# Designing a nanobody against an archaeal ArsR regulator

The target is an ArsR family transcriptional regulator from Archaea, possibly a single domain of the protein.

Target sequence: MPGEIRLKDVLSMGRLERIVMEYFIKNISVGEIIALIELREEVKRRASRGEKDLVPELDDVVIEREVSRVISRLITAGYLEYKGGVYNLSKPLIEELKKKLGRLDPGIPKNMESLA

The site is largely helical, centered on the arginine-rich stretch from V61 to A77, with E32 and the strand residues Y82 and Y87 nearby. The binder is a nanobody, numbered sequentially along its chain.

Starting nanobody: EVQLQESGGGLVQAGGSLRLSCAASGRTFNIITMGWFRQAPGKEREFVAEIMLVINITYYADSVKGRFTISRDNAKNTVYLQMNSLKPEDTAVYYCAAERLGYYLTEYWGQGTQVTVSS

Here is the predicted structure of the unmutated complex.
């Protein structure tokens, strides 16, 4: 628990944590309803391609619950922020991305290994 | 290092109501979820309800939706389970659970409180 979080720490996270972080590194700021739907569907797509152990069951409510638990952990750890029904990539990570990329455009895929 | 204390269990007739409480004490900073699970004799422990304390979102098992409500009192580190329209199949030991994030994610469990719903 150092006093500073870093993009490179994302690479050592569990698989679901990394999927969630990559989603917010791409999208930066997303309303909570849309984020849960999109992340739920991403979990289902990955399960269909063989990543079957991301969640205990492929039921929509179970997936959303597990994603929400991950989001809660990432907010508590300082990777994400939550205000007024919106999830945001945390300010330290936004500043780190801007230093590495020069500017930060939502929706553009980012290679996590090159950013770390 | 987190202690969870349940209260409010008891015997109630079908159709009745009970309110369970779970107070967290000890090292309570960074508790991120609190919730309820139950275990009936001869069955596996099953999820009932939980609240994500950081984002204030609640989840319920299908079997209790519309009848049970989880809520919180942040000033007392306490969550409640209001159980209405109780059925005999709600008979179980109800356990409070919490997750706390320190260096590791750690689960804590209460000792359980018996709820018995008579027909």
């Amino acid at each position: 628990m150092p006093g500073e979080i870093r993009l490179k720490d994302v690479l050592s996270m569990g698989r679901l944590e990394r999927i969630v972080m990559e989603y917010f590194i791409k999208n930066i700021s997303v309303g909570e309803i849309i984020a849960l739907i999109e992340l739920r569907e991403e979990v289902k797509r990955r399960a269909s391609r063989g990543e079957k152990d991301l969640v205990p069951e492929l039921d929509d409510v179970v997936i959303e619950r597990e994603v929400s638990r991950v989001i809660s952990r990432l907010i508590t750890a300082g990777y994400l922020e939550y205000k007024g029904g919106v999830y945001n990539l945390s300010k330290p990570l936004i500043e780190e991305l801007k230093k590495k990329l020069g500017r930060l455009d939502p929706g553009i895929p980012k290679n996590m290994e090159s950013l770390a | 290092e987190v202690q969870l204390q349940e209260s409010g269990g008891g015997l109630v007739q079908a159709g009745g109501s009970l309110r369970l409480s779970c107070a967290a004490s000890g090292r309570t900073f960074n508790i991120i979820t609190m919730g309820w699970f139950r275990q009936a004799p001869g069955k596996e422990r099953e999820f009932v309800a939980e609240i994500m304390l950081v984002i204030n979102i609640t989840y319920y098992a299908d079997s209790v939706k519309g009848r049970f409500t989880i809520s919180r009192d942040n000033a007392k580190n306490t969550v409640y389970l209001q159980m209405n329209s109780l059925k005999p199949e709600d008979t179980a030991v109800y356990y409070c659970a919490a997750e706390r994030l320190g260096y590791y994610l750690t689960e804590y469990w209460g000792q359980g409180t018996q709820v018995t719903v008579s027909s």

Every structure and verdict here comes from prediction, and no affinity is measured. Each trial is compared with the template, the best design up to that point.

## Trial 1

Q: What comes of I57Q in the binder's CDR2 with L105F in CDR3?

A: I57Q/L105F is computed to be favorable and becomes the template. F105 lies against target R73 as the leucine did, and an aromatic face suits arginine's flat charged group. Position 57 still grazes target E32 but leaves Y87. Binder E99 gains a salt bridge to R73, while binder Y59 loses its hydrogen bond to the target's E64 backbone. Neither swap can be credited alone.

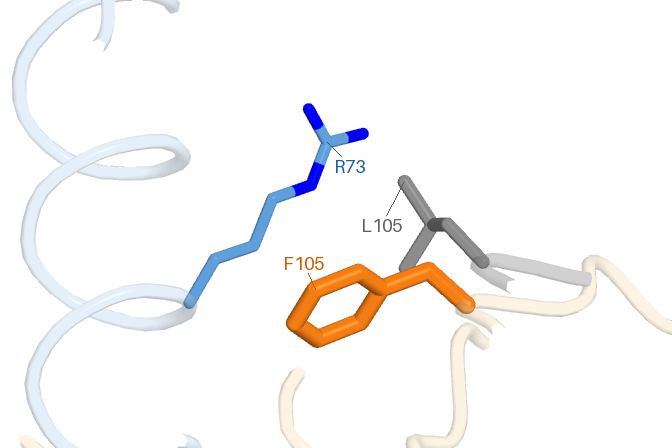
L105F beside R73, with the old side chain gray, the new one orange and target residues blue. Here and below, any dashes link polar atoms that lie close in one sampled model; only those that persist from model to model count as bonds in the text.

## Trial 2

Q: How does V54K/F105W fare, changing CDR2 and CDR3?

A: The pair is computed to be strongly unfavorable, leaving no reliable pose. Binder V54 rests on target I75, a nonpolar partner that may suit lysine poorly. Tryptophan could also be too bulky beside target R73.

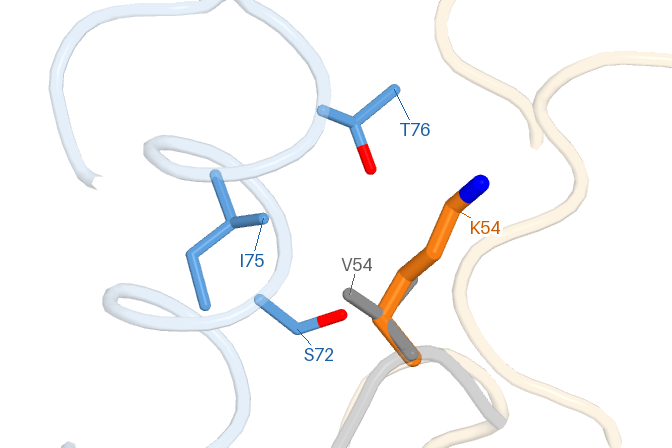
V54K with target S72, I75 and T76.

## Trial 3

Q: What about N30R/I32G/Y59F, spanning CDR1 and CDR2?

A: These swaps are computed to be highly unfavorable, and the docking becomes uncertain. In the template, binder N30 touches target T76, I32 covers R73 and T76, and Y59 hydrogen-bonds to S68. The variant adds positive charge near arginines, removes a packing side chain and deletes a hydroxyl; any of these could matter.

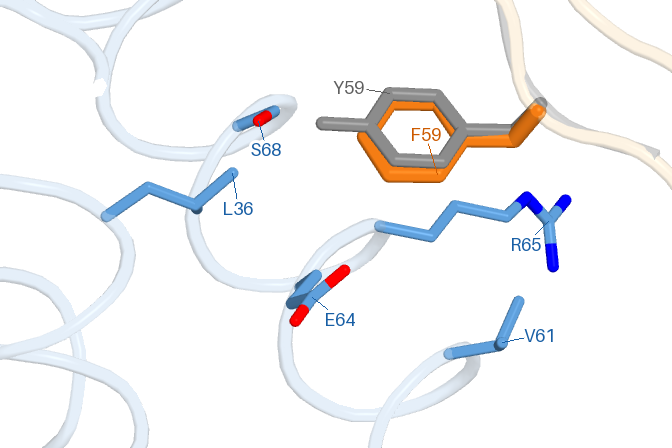
Y59F overlaid on the template's pose, near target E64, R65 and S68.

## Trial 4

Q: What does V54Y do on its own?

A: It is computed to be very unfavorable, with no dependable binding mode. The compact valine fits against target I75, and a tyrosine ring probably needs more room than this spot offers.

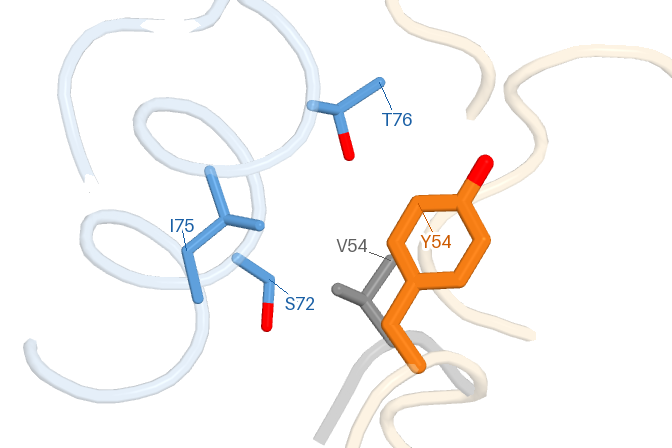
V54Y overlaid on the template's pose, near target S72, I75 and T76.

## Trial 5

Q: Where does M52S/F105D take the design?

A: The result is computed to be sharply unfavorable, and the complex cannot be placed with confidence. Binder M52 spreads over target R65, S68 and R69, while F105 covers R73. Aspartate could in principle pair with arginine, but both swaps give up nonpolar surface, which may count for more.

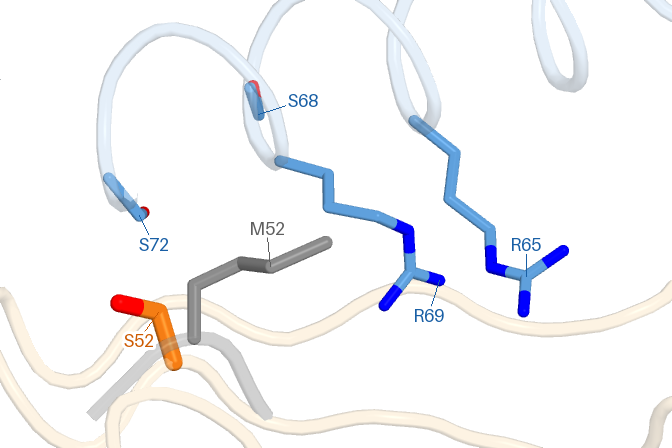
M52S overlaid on the template's pose, near target R65, S68 and R69.

## Trial 6

Q: What happens when V54I adds a methylene group?

A: The swap is computed to be unfavorable, so the template stays. Isoleucine meets target I75 just as valine does. Binder Y59 regains its bond to the target's E64 backbone, while binder L101 slips off target A77. These shifts do not clearly explain the decline.

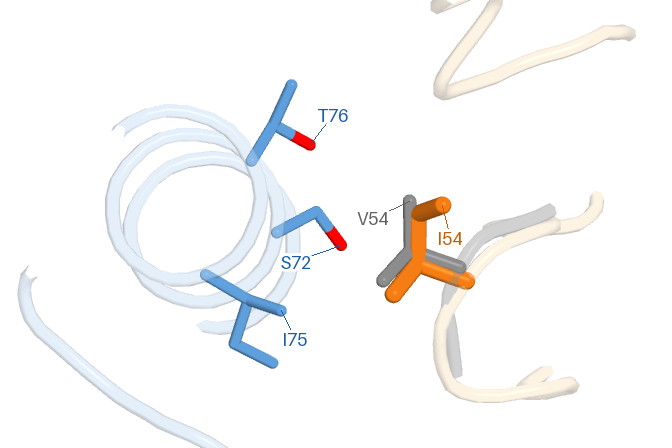
V54I with target S72, I75 and T76.

## Trial 7

Q: How does CDR2 respond to M52F/V54I/I55G?

A: The combination is computed to be favorable, and all of it carries forward. F52 sits on target S68 and R69, giving up R65, and I54 reaches Y82 as well as I75. Glycine sheds the old I55 packing against target S68, Y82 and Y87, only brushing E32 and Y82. Binder N56 now hydrogen-bonds to both of those residues, although L101 leaves target A77.

Glycine may let the loop settle differently. Since V54I alone is a setback, context evidently matters.

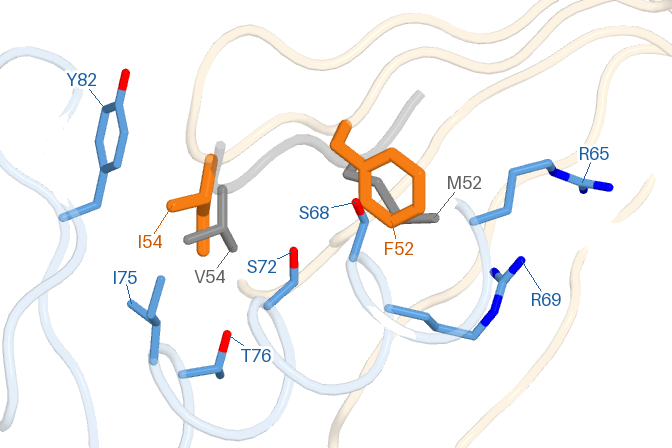
M52F and V54I with target S68, R69, I75 and Y82.

## Trial 8

Q: What is the effect of F52L in CDR2?

A: F52L is computed to be severely unfavorable, with no trustworthy pose. The binder's phenylalanine lies across target S68 and R69. Methionine also serves here in earlier templates, so reach and shape probably matter beyond hydrophobicity, and the shorter, branched leucine may fit poorly.

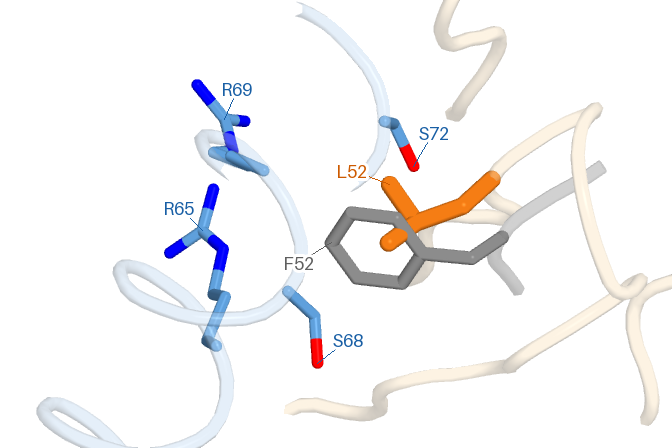
F52L with target R65, S68, R69 and S72.

## Trial 9

Q: What follows from N30Y in CDR1 with E50Q in CDR2?

A: Together they are computed to be strongly unfavorable, and no clear docking emerges. Binder E50 forms salt bridges with target R65 and R69, which neutral glutamine cannot keep. That is a plausible cause, though replacing N30 with a large ring beside target T76 may contribute.

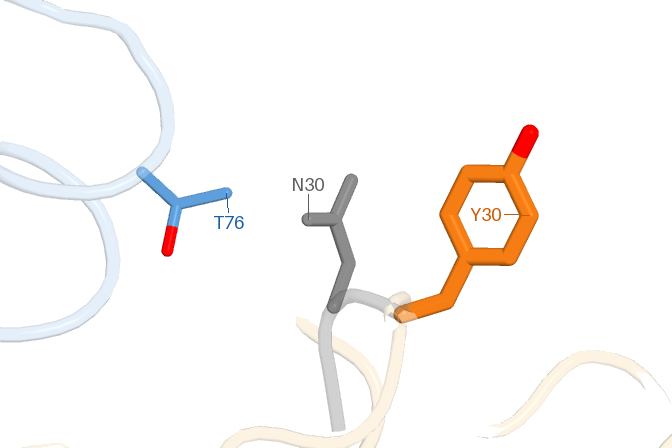
N30Y overlaid on the template's pose, near target T76.

## Trial 10

Q: How does the CDR2 set F52K/I54T/N56R compare?

A: It is computed to be far less favorable, leaving the pose in doubt. Lysine puts positive charge where F52 meets target R69, and threonine brings a hydroxyl to the nonpolar contact with target I75. Arginine replaces N56, which bonds to target E32 and Y82. Their separate effects are unknown.

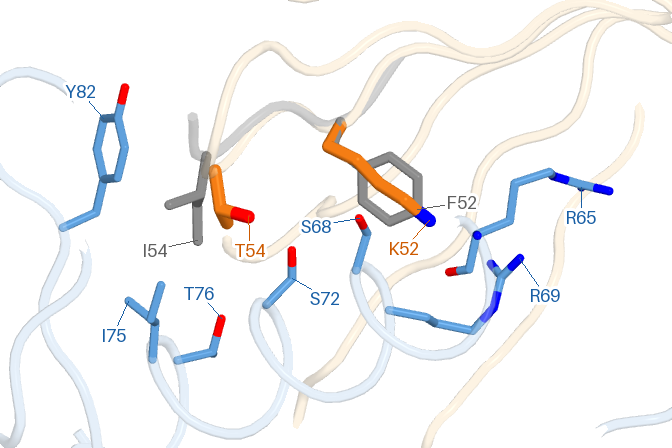
I54T and F52K overlaid on the template's pose, near target R69, I75 and Y82.

## Trial 11

Q: And E50R/G55P/F105W, across CDR2 and CDR3?

A: This set is computed to be very unfavorable, without a credible pose. Reversing binder E50's charge likely turns attraction to target R65 and R69 into repulsion. Proline also constrains the loop near target E32 and Y82, and tryptophan enlarges the ring against R73.

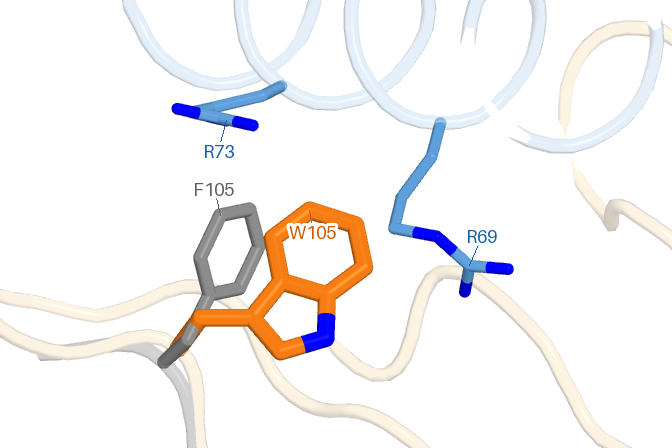
F105W overlaid on the template's pose, near target R69 and R73.

## Trial 12

Q: What do the CDR2 swaps F52I/G55A/Y59D produce?

A: Their joint effect is computed to be highly unfavorable, and the binder finds no convincing placement. In this template, Y59 lies along target V61, E64, R65 and S68, hydrogen-bonding to S68 and the E64 backbone. Aspartate is probably too short to substitute. F52's ring also disappears from target R69, and position 55 gains a methyl group, so blame cannot be assigned.

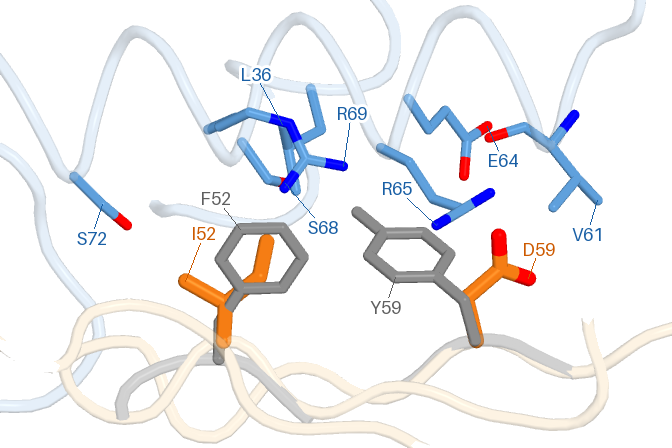
Y59D and F52I overlaid on the template's pose, near target E64, R65, S68 and R69.

## Trial 13

Q: How does G55Y play out in CDR2?

A: It is computed to be unfavorable. Where glycine makes only glancing contact, tyrosine packs against target Y82 and Y87 and hydrogen-bonds to S72 and the S68 backbone. Binder I54 also picks up target S72, but N56 loses its bonds to E32 and Y82. The ring may push the loop out of its preferred shape, offsetting the added contacts.

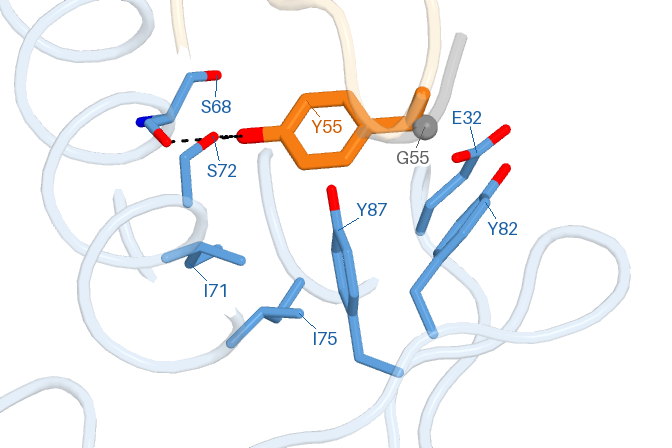
G55Y with target E32, S68, S72, Y82 and Y87.

## Trial 14

Q: What about N56G, one position along?

A: The swap is computed to be roughly neutral, and the template keeps N56. Glycine loses the hydrogen bonds to target E32 and Y82, and binder E99 stops packing against target R69. Those hydrogen bonds therefore seem dispensable, and their loss is unlikely to explain trial 13 by itself.

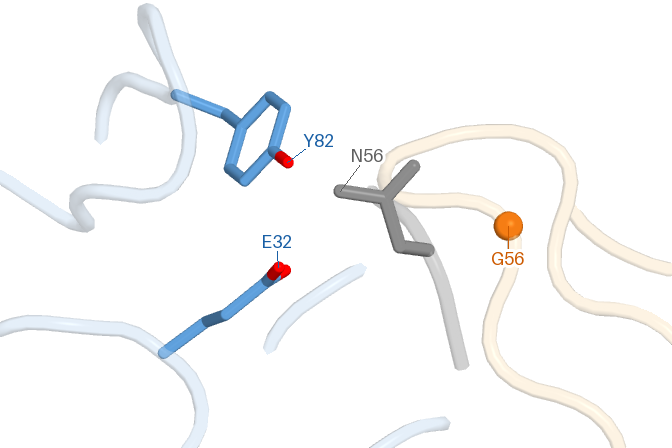
N56G with target E32 and Y82.

## Trial 15

Q: What does Y59Q do in CDR2?

A: Alone, it is computed to be strongly unfavorable, with no reliable docking. Glutamine can form hydrogen bonds, but it lacks the broad ring that Y59 lays along the target helix from V61 to S68. Polarity by itself appears insufficient.

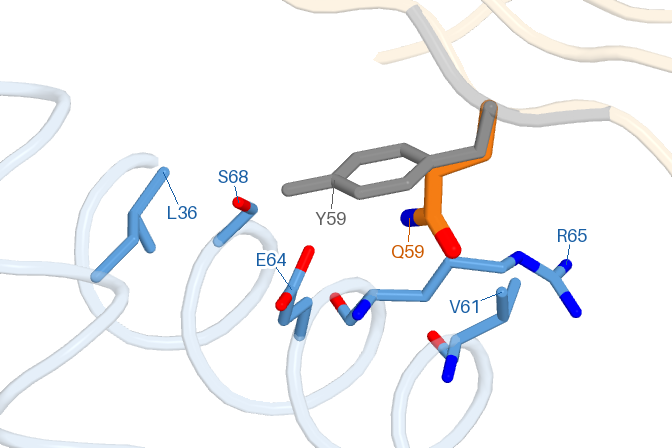
Y59Q overlaid on the template's pose, near target V61, E64, R65 and S68.

## Trial 16

Q: How does L101G fare in CDR3?

A: L101G is computed to be favorable and joins the template. The leucine packs against target R73 and T76, whereas glycine merely skims T76. However, the backbone of binder G102 now hydrogen-bonds to T76. Removing the side chain probably lets the loop approach the helix more comfortably.

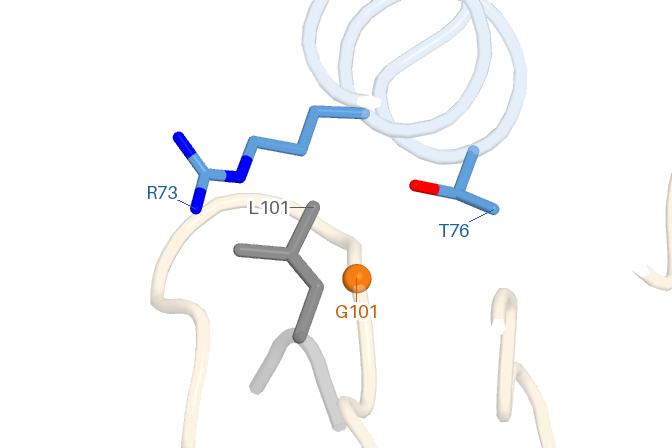
L101G with target R73 and T76.

## Trial 17

Q: What results from I54Q/Q57S/Y59Q in CDR2?

A: The variant is computed to be sharply unfavorable, and its pose is uncertain. In the template, I54 nestles against target S72, I75 and Y82, Q57 rests on L36, and Y59 lines the helix. Y59Q already fails alone, so little can be learned about the other swaps.

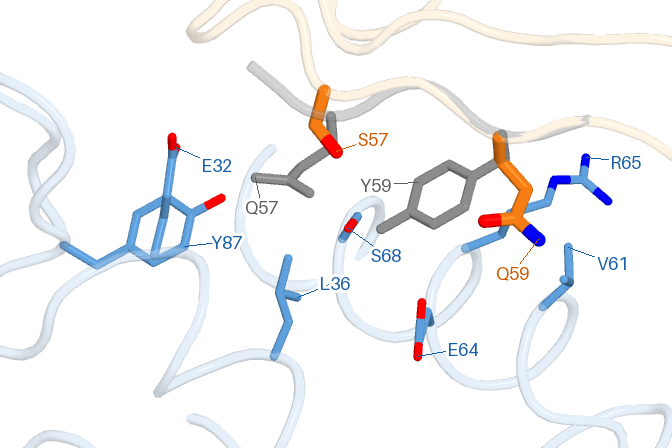
Y59Q and Q57S overlaid on the template's pose, near target L36, E64, R65 and S68.

## Trial 18

Q: What happens with Y59E in CDR2?

A: This swap is computed to be severely unfavorable, yielding no dependable complex. Glutamate might pair with target R65, but it also approaches the acidic E64. As with glutamine, losing the ring and its hydroxyl is the likely cost.

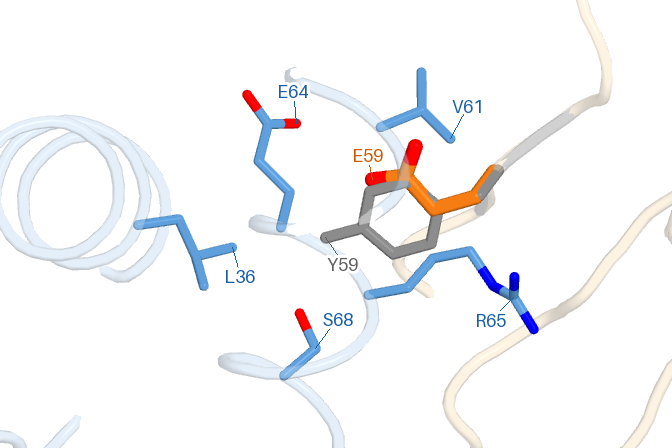
Y59E overlaid on the template's pose, near target V61, E64, R65 and S68.

## What the target wants

The best design comes from trial 16 and carries M52F/V54I/I55G/I57Q/L101G/L105F. It is computed to be far more favorable than the start, with a confidently predicted interface.

Final nanobody: EVQLQESGGGLVQAGGSLRLSCAASGRTFNIITMGWFRQAPGKEREFVAEIFLIGNQTYYADSVKGRFTISRDNAKNTVYLQMNSLKPEDTAVYYCAAERGGYYFTEYWGQGTQVTVSS

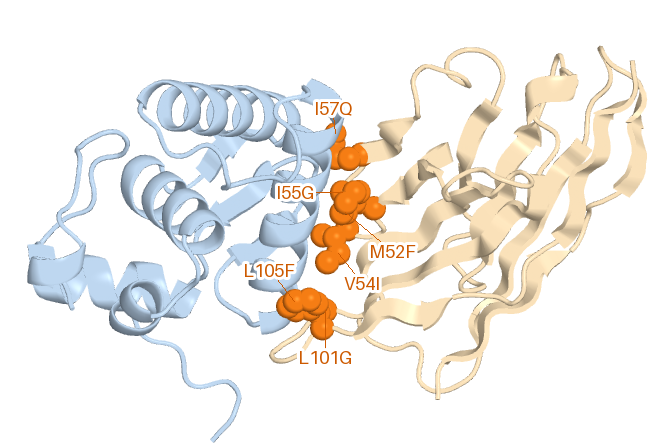
The final complex, with the target pale blue, the binder pale orange and side chains that differ from the start as orange spheres.

The predictions favor a binder that meets the target's arginines with acids and aromatic rings. Binder E50 pairs with R65 and R69, and E99 with R69 and R73, while F47, F52 and F105 lie against R65, R69 and R73 respectively. Single swaps give the strongest support to phenylalanine at 52 and tyrosine at 59, along the helix by E64 and S68.

Position 54 appears to need a compact aliphatic side chain against target I75, with isoleucine favored only alongside F52 and G55. Glycine is preferred to tyrosine at 55 and to leucine at 101, while N56's hydrogen bonds appear optional.

The predictions argue against leucine at 52, tyrosine at 54, and glutamine or glutamate at 59. Removing E50's charge or adding positive residues near the target's arginines also looks risky, though that evidence comes only from combined swaps.